A phenylalanine on one strand of the target, a putative RNase H-like HicB family nuclease from Pseudomonadota, lay at the heart of the site. Several side chains of the starting nanobody gathered around its ring, while others reached acidic residues on either side.

Target sequence: MRYPIAIELGDEEHCYGVVVPDLPGCFSSGDSIDDAITNAHEAVMLHLESYLDQGLAFPKPLPIDEHRKNPEFDGWVWAMVSVDLSQLDDNVERVNITVPKRVLRVIDEGAKRAGENRSSFLAKAGLDAARVALEAAIK

Starting nanobody: EVQLVESGGGLVQTGDSLRLSCAASGSIFSKAMAAWFRQAPGKQRELVARVSSRGRAYYADFAKVRFTISRDTAKQTVYLQMSSLRPEDTAVYYCAVYYKKNSYWGQGTQVTVSS

This is the structural model for those sequences.
Amino acid sequence: MRYPIAIELGDEEHCYGVVVPDLPGCFSSGDSIDDAITNAHEAVMLHLESYLDQGLAFPKPLPIDEHRKNPEFDGWVWAMVSVDLSQLDDNVERVNITVPKRVLRVIDEGAKRAGENRSSFLAKAGLDAARVALEAAIK
Amino acid sequence: EVQLVESGGGLVQTGDSLRLSCAASGSIFSKAMAAWFRQAPGKQRELVARVSSRGRAYYADFAKVRFTISRDTAKQTVYLQMSSLRPEDTAVYYCAVYYKKNSYWGQGTQVTVSS
């Protein structure tokens, strides 16, 4: 799936601003056209992940020729950002685990004090423990 | 690190004008796109207007006639001039700045328009 992006050319004093016409509120910028395209790809991926988290369908992209009719983009440069849907599926995986109630209560209290939700707290803690274990095995 | 502080909100009557300000800290402001969003109770946050680093503005349909976005790079400030305010404009207004892949947000300023 591909989304058109519009790039306002920058210079020494101005950034290369990016608008994604089919994704309301999806913006980015860069220090060059290439930088702007790279940053826009990540901004689009993060924006679409938000749609997945909310259970929303992805907005259908319109052709560049339709967006070019908007005079706002006069003098802007157009590019395409390709979205690999398999990468979006790989960003978050749902898992079922069994955790003793007393342990889960402590985990939830710890997550709350850290300003995190349960899933974020567990993922961070698990990654940290895994890194330690992997380093010890190498040594 | 960019910090944004909105100001200028308050309680006004239908037909009044308000000017919202968003003061930015940090060195990236002159190279960033800036925007104003609003969120009414029970509704999703919506774009009001955006302004490029060159000062080129875009407005949502409801804002095109009544609102003006501008920026002052020297003061590192983004403005939203709101005219002919209506009760449906009641919301928390948020300033945002976009630099590369990152977005930075202010805390919001309440605008309440009474009939």

All structures and effects described here were computed predictions, not measurements. Each variant was made from the best design so far, called the baseline, and compared with it.

Swapping Ser52 to Tyr in CDR2 reduced predicted binding. The serine had formed a hydrogen bond with target Glu8, whereas the tyrosine could not be placed reliably, perhaps because the ring lacked room.

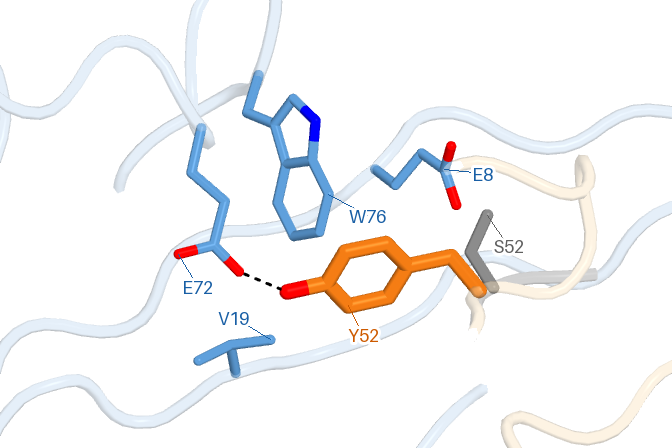
Ser52 to Tyr, with the old side chain gray, the new one orange, and target Glu8, Val19, Glu72 and Trp76 blue. Throughout, dashed lines are the polar contacts of just the one model drawn; the text follows the consensus of the predictions, so the two can differ.

Tyr98 to Phe in CDR3 scored above the baseline and was carried forward. Both rings rested against target Phe27, suggesting that this nonpolar contact was better served without the hydroxyl. Elsewhere, binder Lys31 met target Cys15 and binder Gln44 hydrogen-bonded to target Gln54, while binder Lys100 lost its contacts with target Asp35 and Asn39.

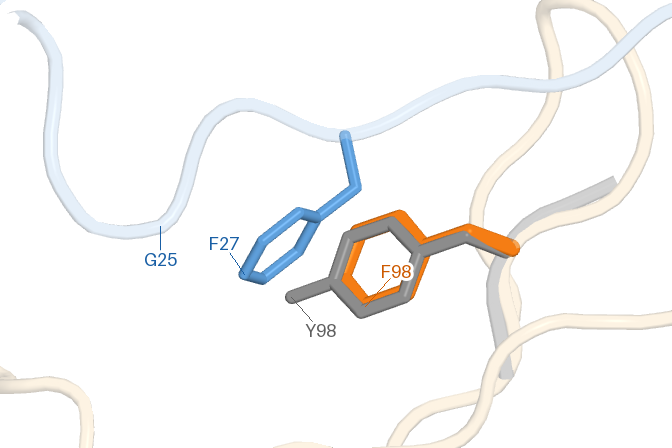
Tyr98 to Phe beside target Gly25 and Phe27.

Met33 to Ile in CDR1 left predicted binding essentially unchanged, and methionine stayed. Isoleucine kept the packing against target Gly17 and Phe27 but no longer reached target Val19, a contact that appeared dispensable at this position.

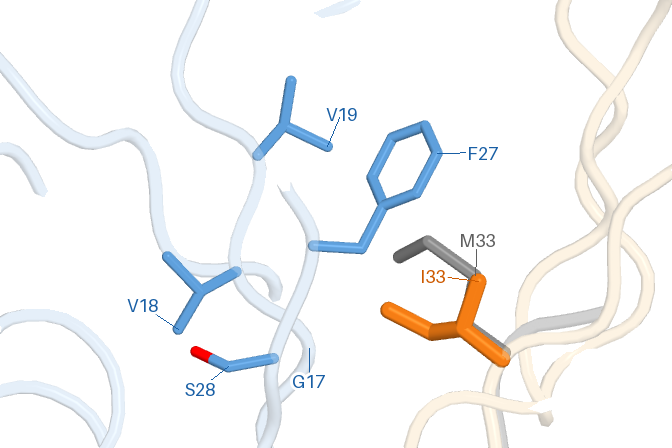
Met33 to Ile near target Gly17, Val19 and Phe27.

A variant combining Ser53 to Arg in CDR2 with Phe98 to Leu scored below the baseline. Where serine had only grazed target His14 and Cys15, arginine hydrogen-bonded to the backbone of target Leu9 and Cys15. Leucine still touched target Phe27, but the nanobody shifted on the site. Neither swap could be blamed alone.

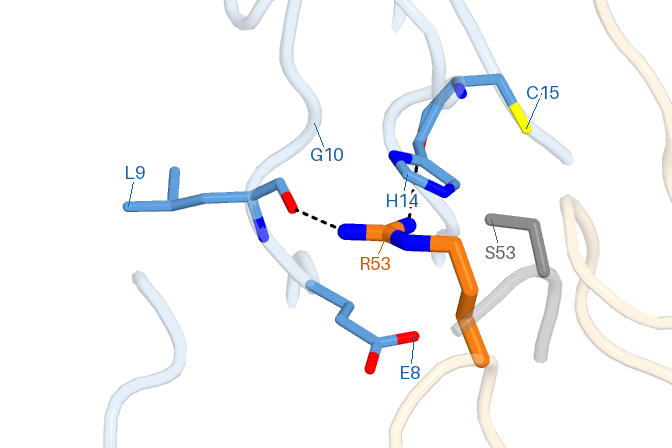
Ser53 to Arg among target Glu8, Leu9, His14 and Cys15.

Ser30 to Asn in CDR1 scored about level with the baseline and was not kept. Serine brushed target Glu13, and asparagine also brushed target His14, consistent with a peripheral position that contributed little.

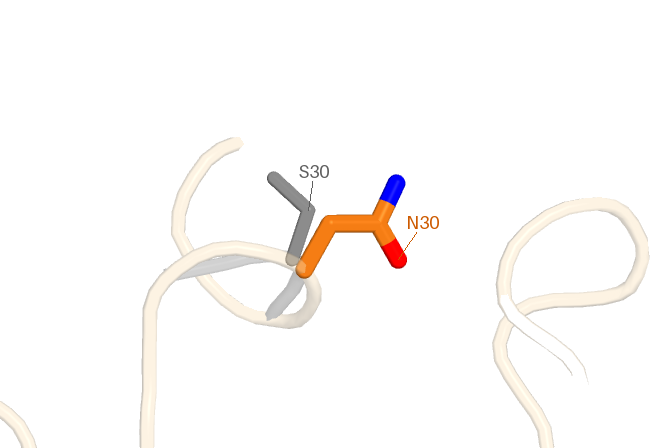
Ser30 to Asn, with no target residue near enough to be drawn.

Tyr99 to His in CDR3 was expected to enhance affinity and entered the baseline. Tyrosine had packed against target Cys15, while histidine only skimmed target Ser29. The benefit may have been indirect, with the smaller ring letting nearby loops settle: binder Lys31 and Ser53 gained hydrogen bonds to the backbone of target Glu12 and Cys15, respectively.

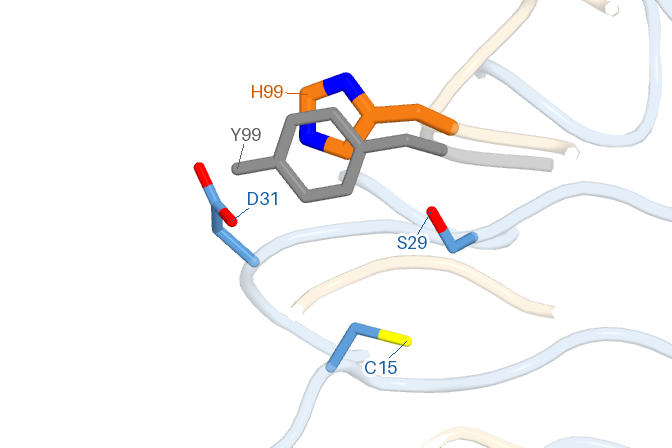
Tyr99 to His near target Cys15, Ser29 and Asp31.

Met33 to Ile, repeated on this baseline, made no appreciable difference to predicted binding and was set aside. Once more the shorter, branched side chain gave up target Val19 while retaining target Gly17 and Phe27.

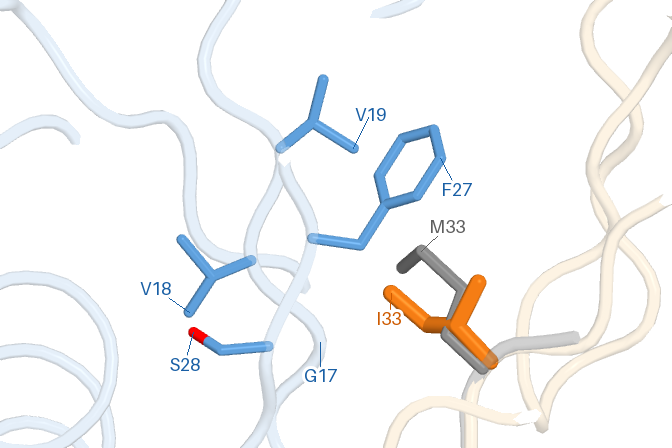
Met33 to Ile facing target Gly17, Val19 and Phe27.

Together, Arg50 to His and Ser52 to Pro in CDR2 were predicted to impair binding severely. The salt bridge from Arg50 to target Glu72 and the hydrogen bond from Ser52 to target Glu8 both disappeared, replaced by packing against target Val19 and Trp76. Proline may also have constrained the loop, although the effects of the two swaps were not separated.

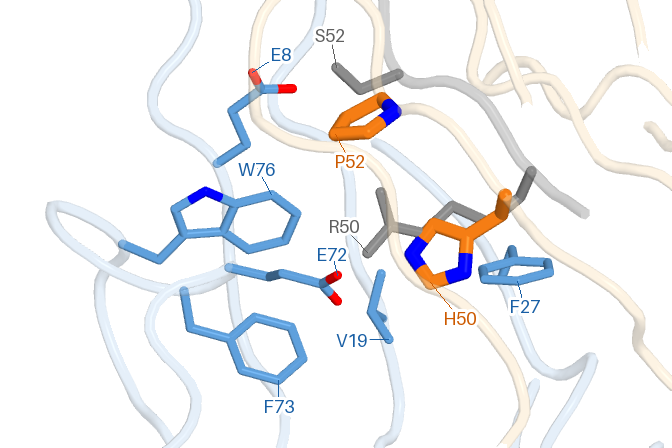
Arg50 to His and Ser52 to Pro among target Glu8, Val19, Phe27, Glu72 and Trp76.

With Met33 to Tyr, predicted binding was reduced. The ring held on to target Val19 and Phe27 but lost target Gly17. A rigid aromatic group probably fitted less well than methionine against the backbone that glycine leaves exposed.

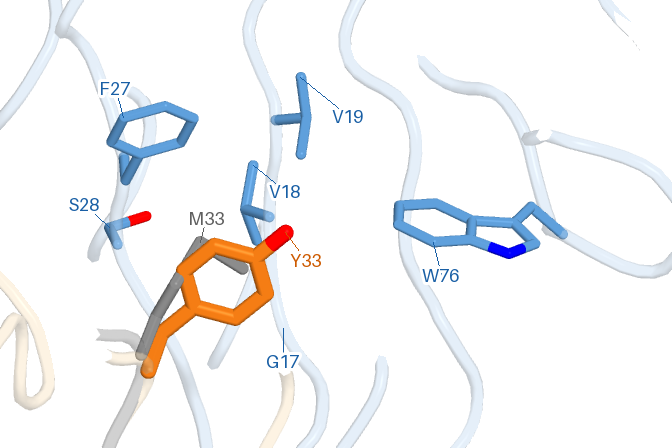
Met33 to Tyr near target Gly17, Val19, Phe27 and Trp76.

The Ser52 to Leu variant scored below the baseline. Leucine leaned on target Trp76 but had no hydroxyl to offer target Glu8, and the added nonpolar contact apparently did not repay the lost hydrogen bond.

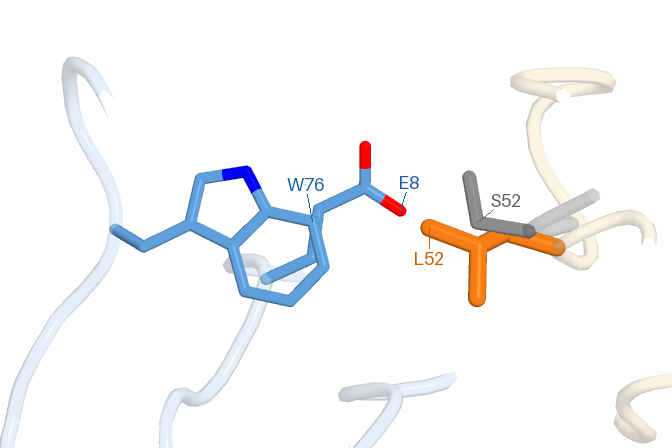
Ser52 to Leu beside target Glu8 and Trp76.

Pairing Arg56 to Thr in CDR2 with Asn102 to Leu in CDR3 left predicted binding about the same, so neither was retained. Arginine had formed a salt bridge with target Glu8 and contacted target Glu72 and Trp76; threonine simply hydrogen-bonded to that Glu8. Binder position 102 made no consistent contact with either side chain.

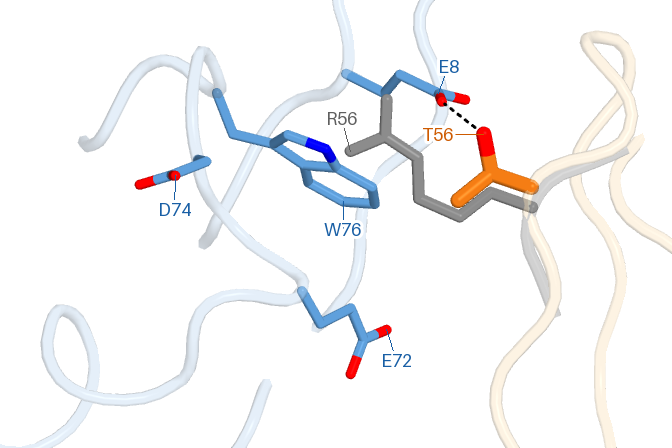
Arg56 to Thr near target Glu8, Glu72, Asp74 and Trp76.

Phe98 to Met was expected to reduce affinity sharply. Methionine still touched target Phe27, so contact alone was insufficient, and a flat ring probably matched that phenylalanine better than a flexible chain. Binder Arg56 also lost its salt bridge to target Glu8.

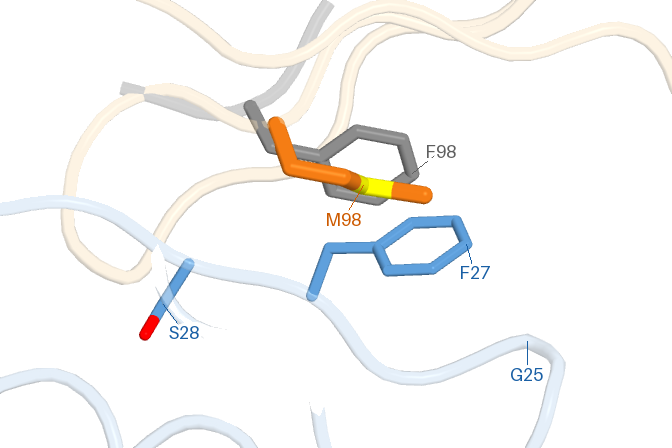
Phe98 to Met beside target Gly25, Phe27 and Ser28.

Ser52 to Asp scored far below the baseline. In place of serine's hydrogen bond, the swap put a negative charge next to target Glu8. Repulsion would explain why it cost more than tyrosine or leucine had.

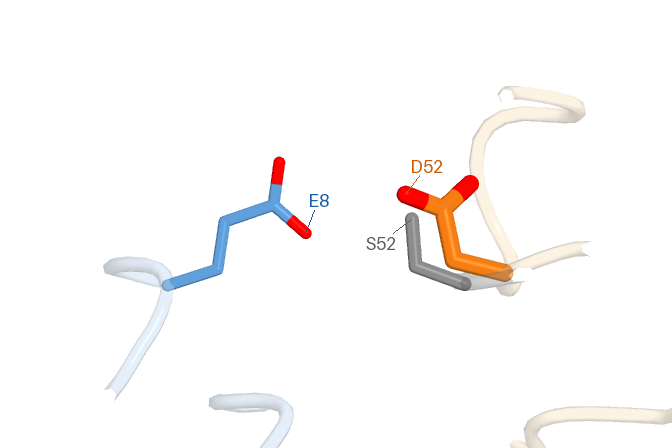
Ser52 to Asp next to target Glu8.

When Ser53 to Val was combined with Lys101 to Arg in CDR3, predicted binding was greatly reduced. Valine touched target Cys15 but lacked serine's hydrogen bond to its backbone. Arginine, though still positive, lay against target Glu42 without lysine's salt bridge. Either loss could have contributed.

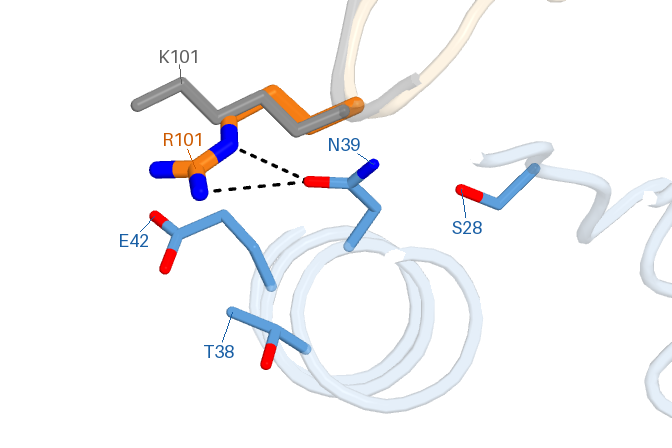
Lys101 to Arg near target Ser28, Thr38, Asn39 and Glu42.

Met33 to Phe was predicted to impair binding. Like methionine, it contacted target Gly17, Val19 and Phe27, so the contacts did not explain the result. Taken with the tyrosine variant, it suggested that rings suited this position poorly.

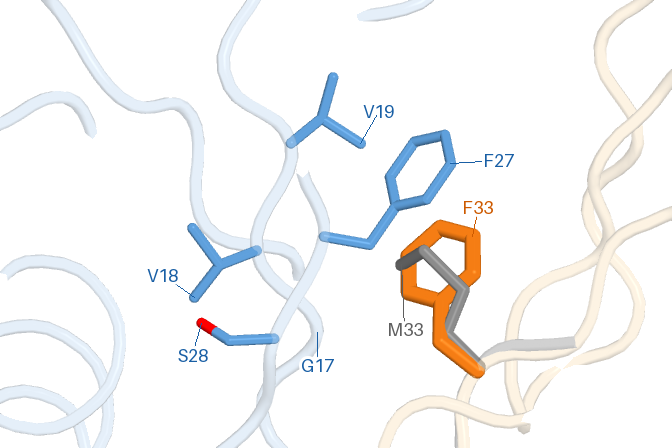
Met33 to Phe beside target Gly17, Val19 and Phe27.

Arg50 to Tyr with Arg54 to His, both in CDR2, improved predicted binding and became the baseline. Tyrosine gave up the salt bridge to target Glu72 and packed against target Val19 as well as Phe27. Histidine lost the salt bridge to target Asp11 but added a hydrogen bond to target Glu8, preserving the contacts with target Leu9 and His14. Binder Lys31 also engaged that target loop more fully. Closer fit may have outweighed the lost charge pairs, though the gain belonged to the two swaps jointly.

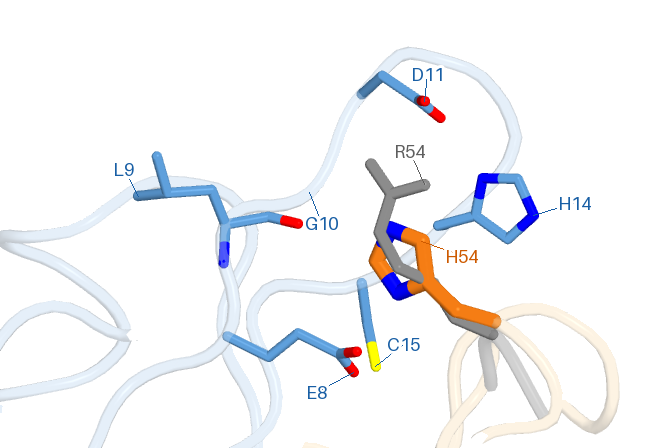
Arg54 to His among target Glu8, Leu9, Asp11 and His14.

This variant was the best overall and scored far above the starting nanobody. It carried Arg50 to Tyr, Arg54 to His, Tyr98 to Phe and Tyr99 to His.

Final nanobody: EVQLVESGGGLVQTGDSLRLSCAASGSIFSKAMAAWFRQAPGKQRELVAYVSSHGRAYYADFAKVRFTISRDTAKQTVYLQMSSLRPEDTAVYYCAVFHKKNSYWGQGTQVTVSS

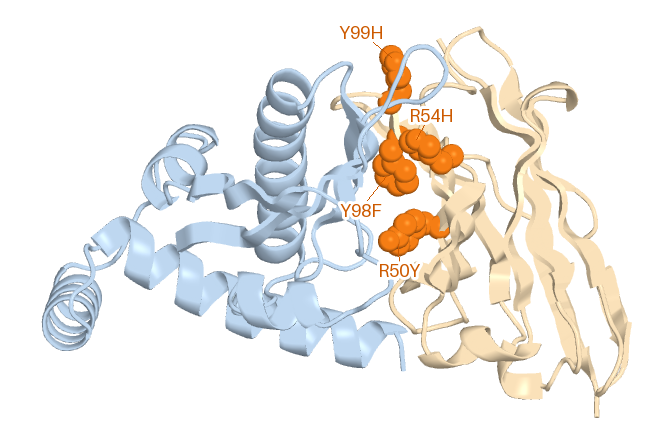
The final complex, with the target pale blue, the binder pale orange, and side chains that differ from the start as orange spheres.

The predictions favored a nonpolar cluster around target Phe27, supplied by binder Leu47, Tyr50 and Phe98, with phenylalanine the best residue tried at position 98. Beside it, binder position 33 suited a nonaromatic hydrophobic side chain, methionine or isoleucine, against target Gly17. Near target Glu8 and the following loop, they favored hydrogen-bonding residues: the binder's small Ser52 and Ser53, accompanied by His54 and Lys31. Histidine was preferred to tyrosine at binder position 99, while Tyr50 and His54 were supported only as a pair. Binder Lys100, never varied, paired with the backbone of target Ser29 and formed salt bridges with target Asp31 and Asp35, and binder Arg56 and Tyr58 held the loop around target Glu72.

The predictions disfavored aromatic rings at binder position 33, methionine at 98, and bulky or, above all, acidic residues at 52. Although the site was rich in acidic residues, the best design had shed two arginines, suggesting that fitted packing and well-placed hydrogen bonds mattered more here than retaining every salt bridge.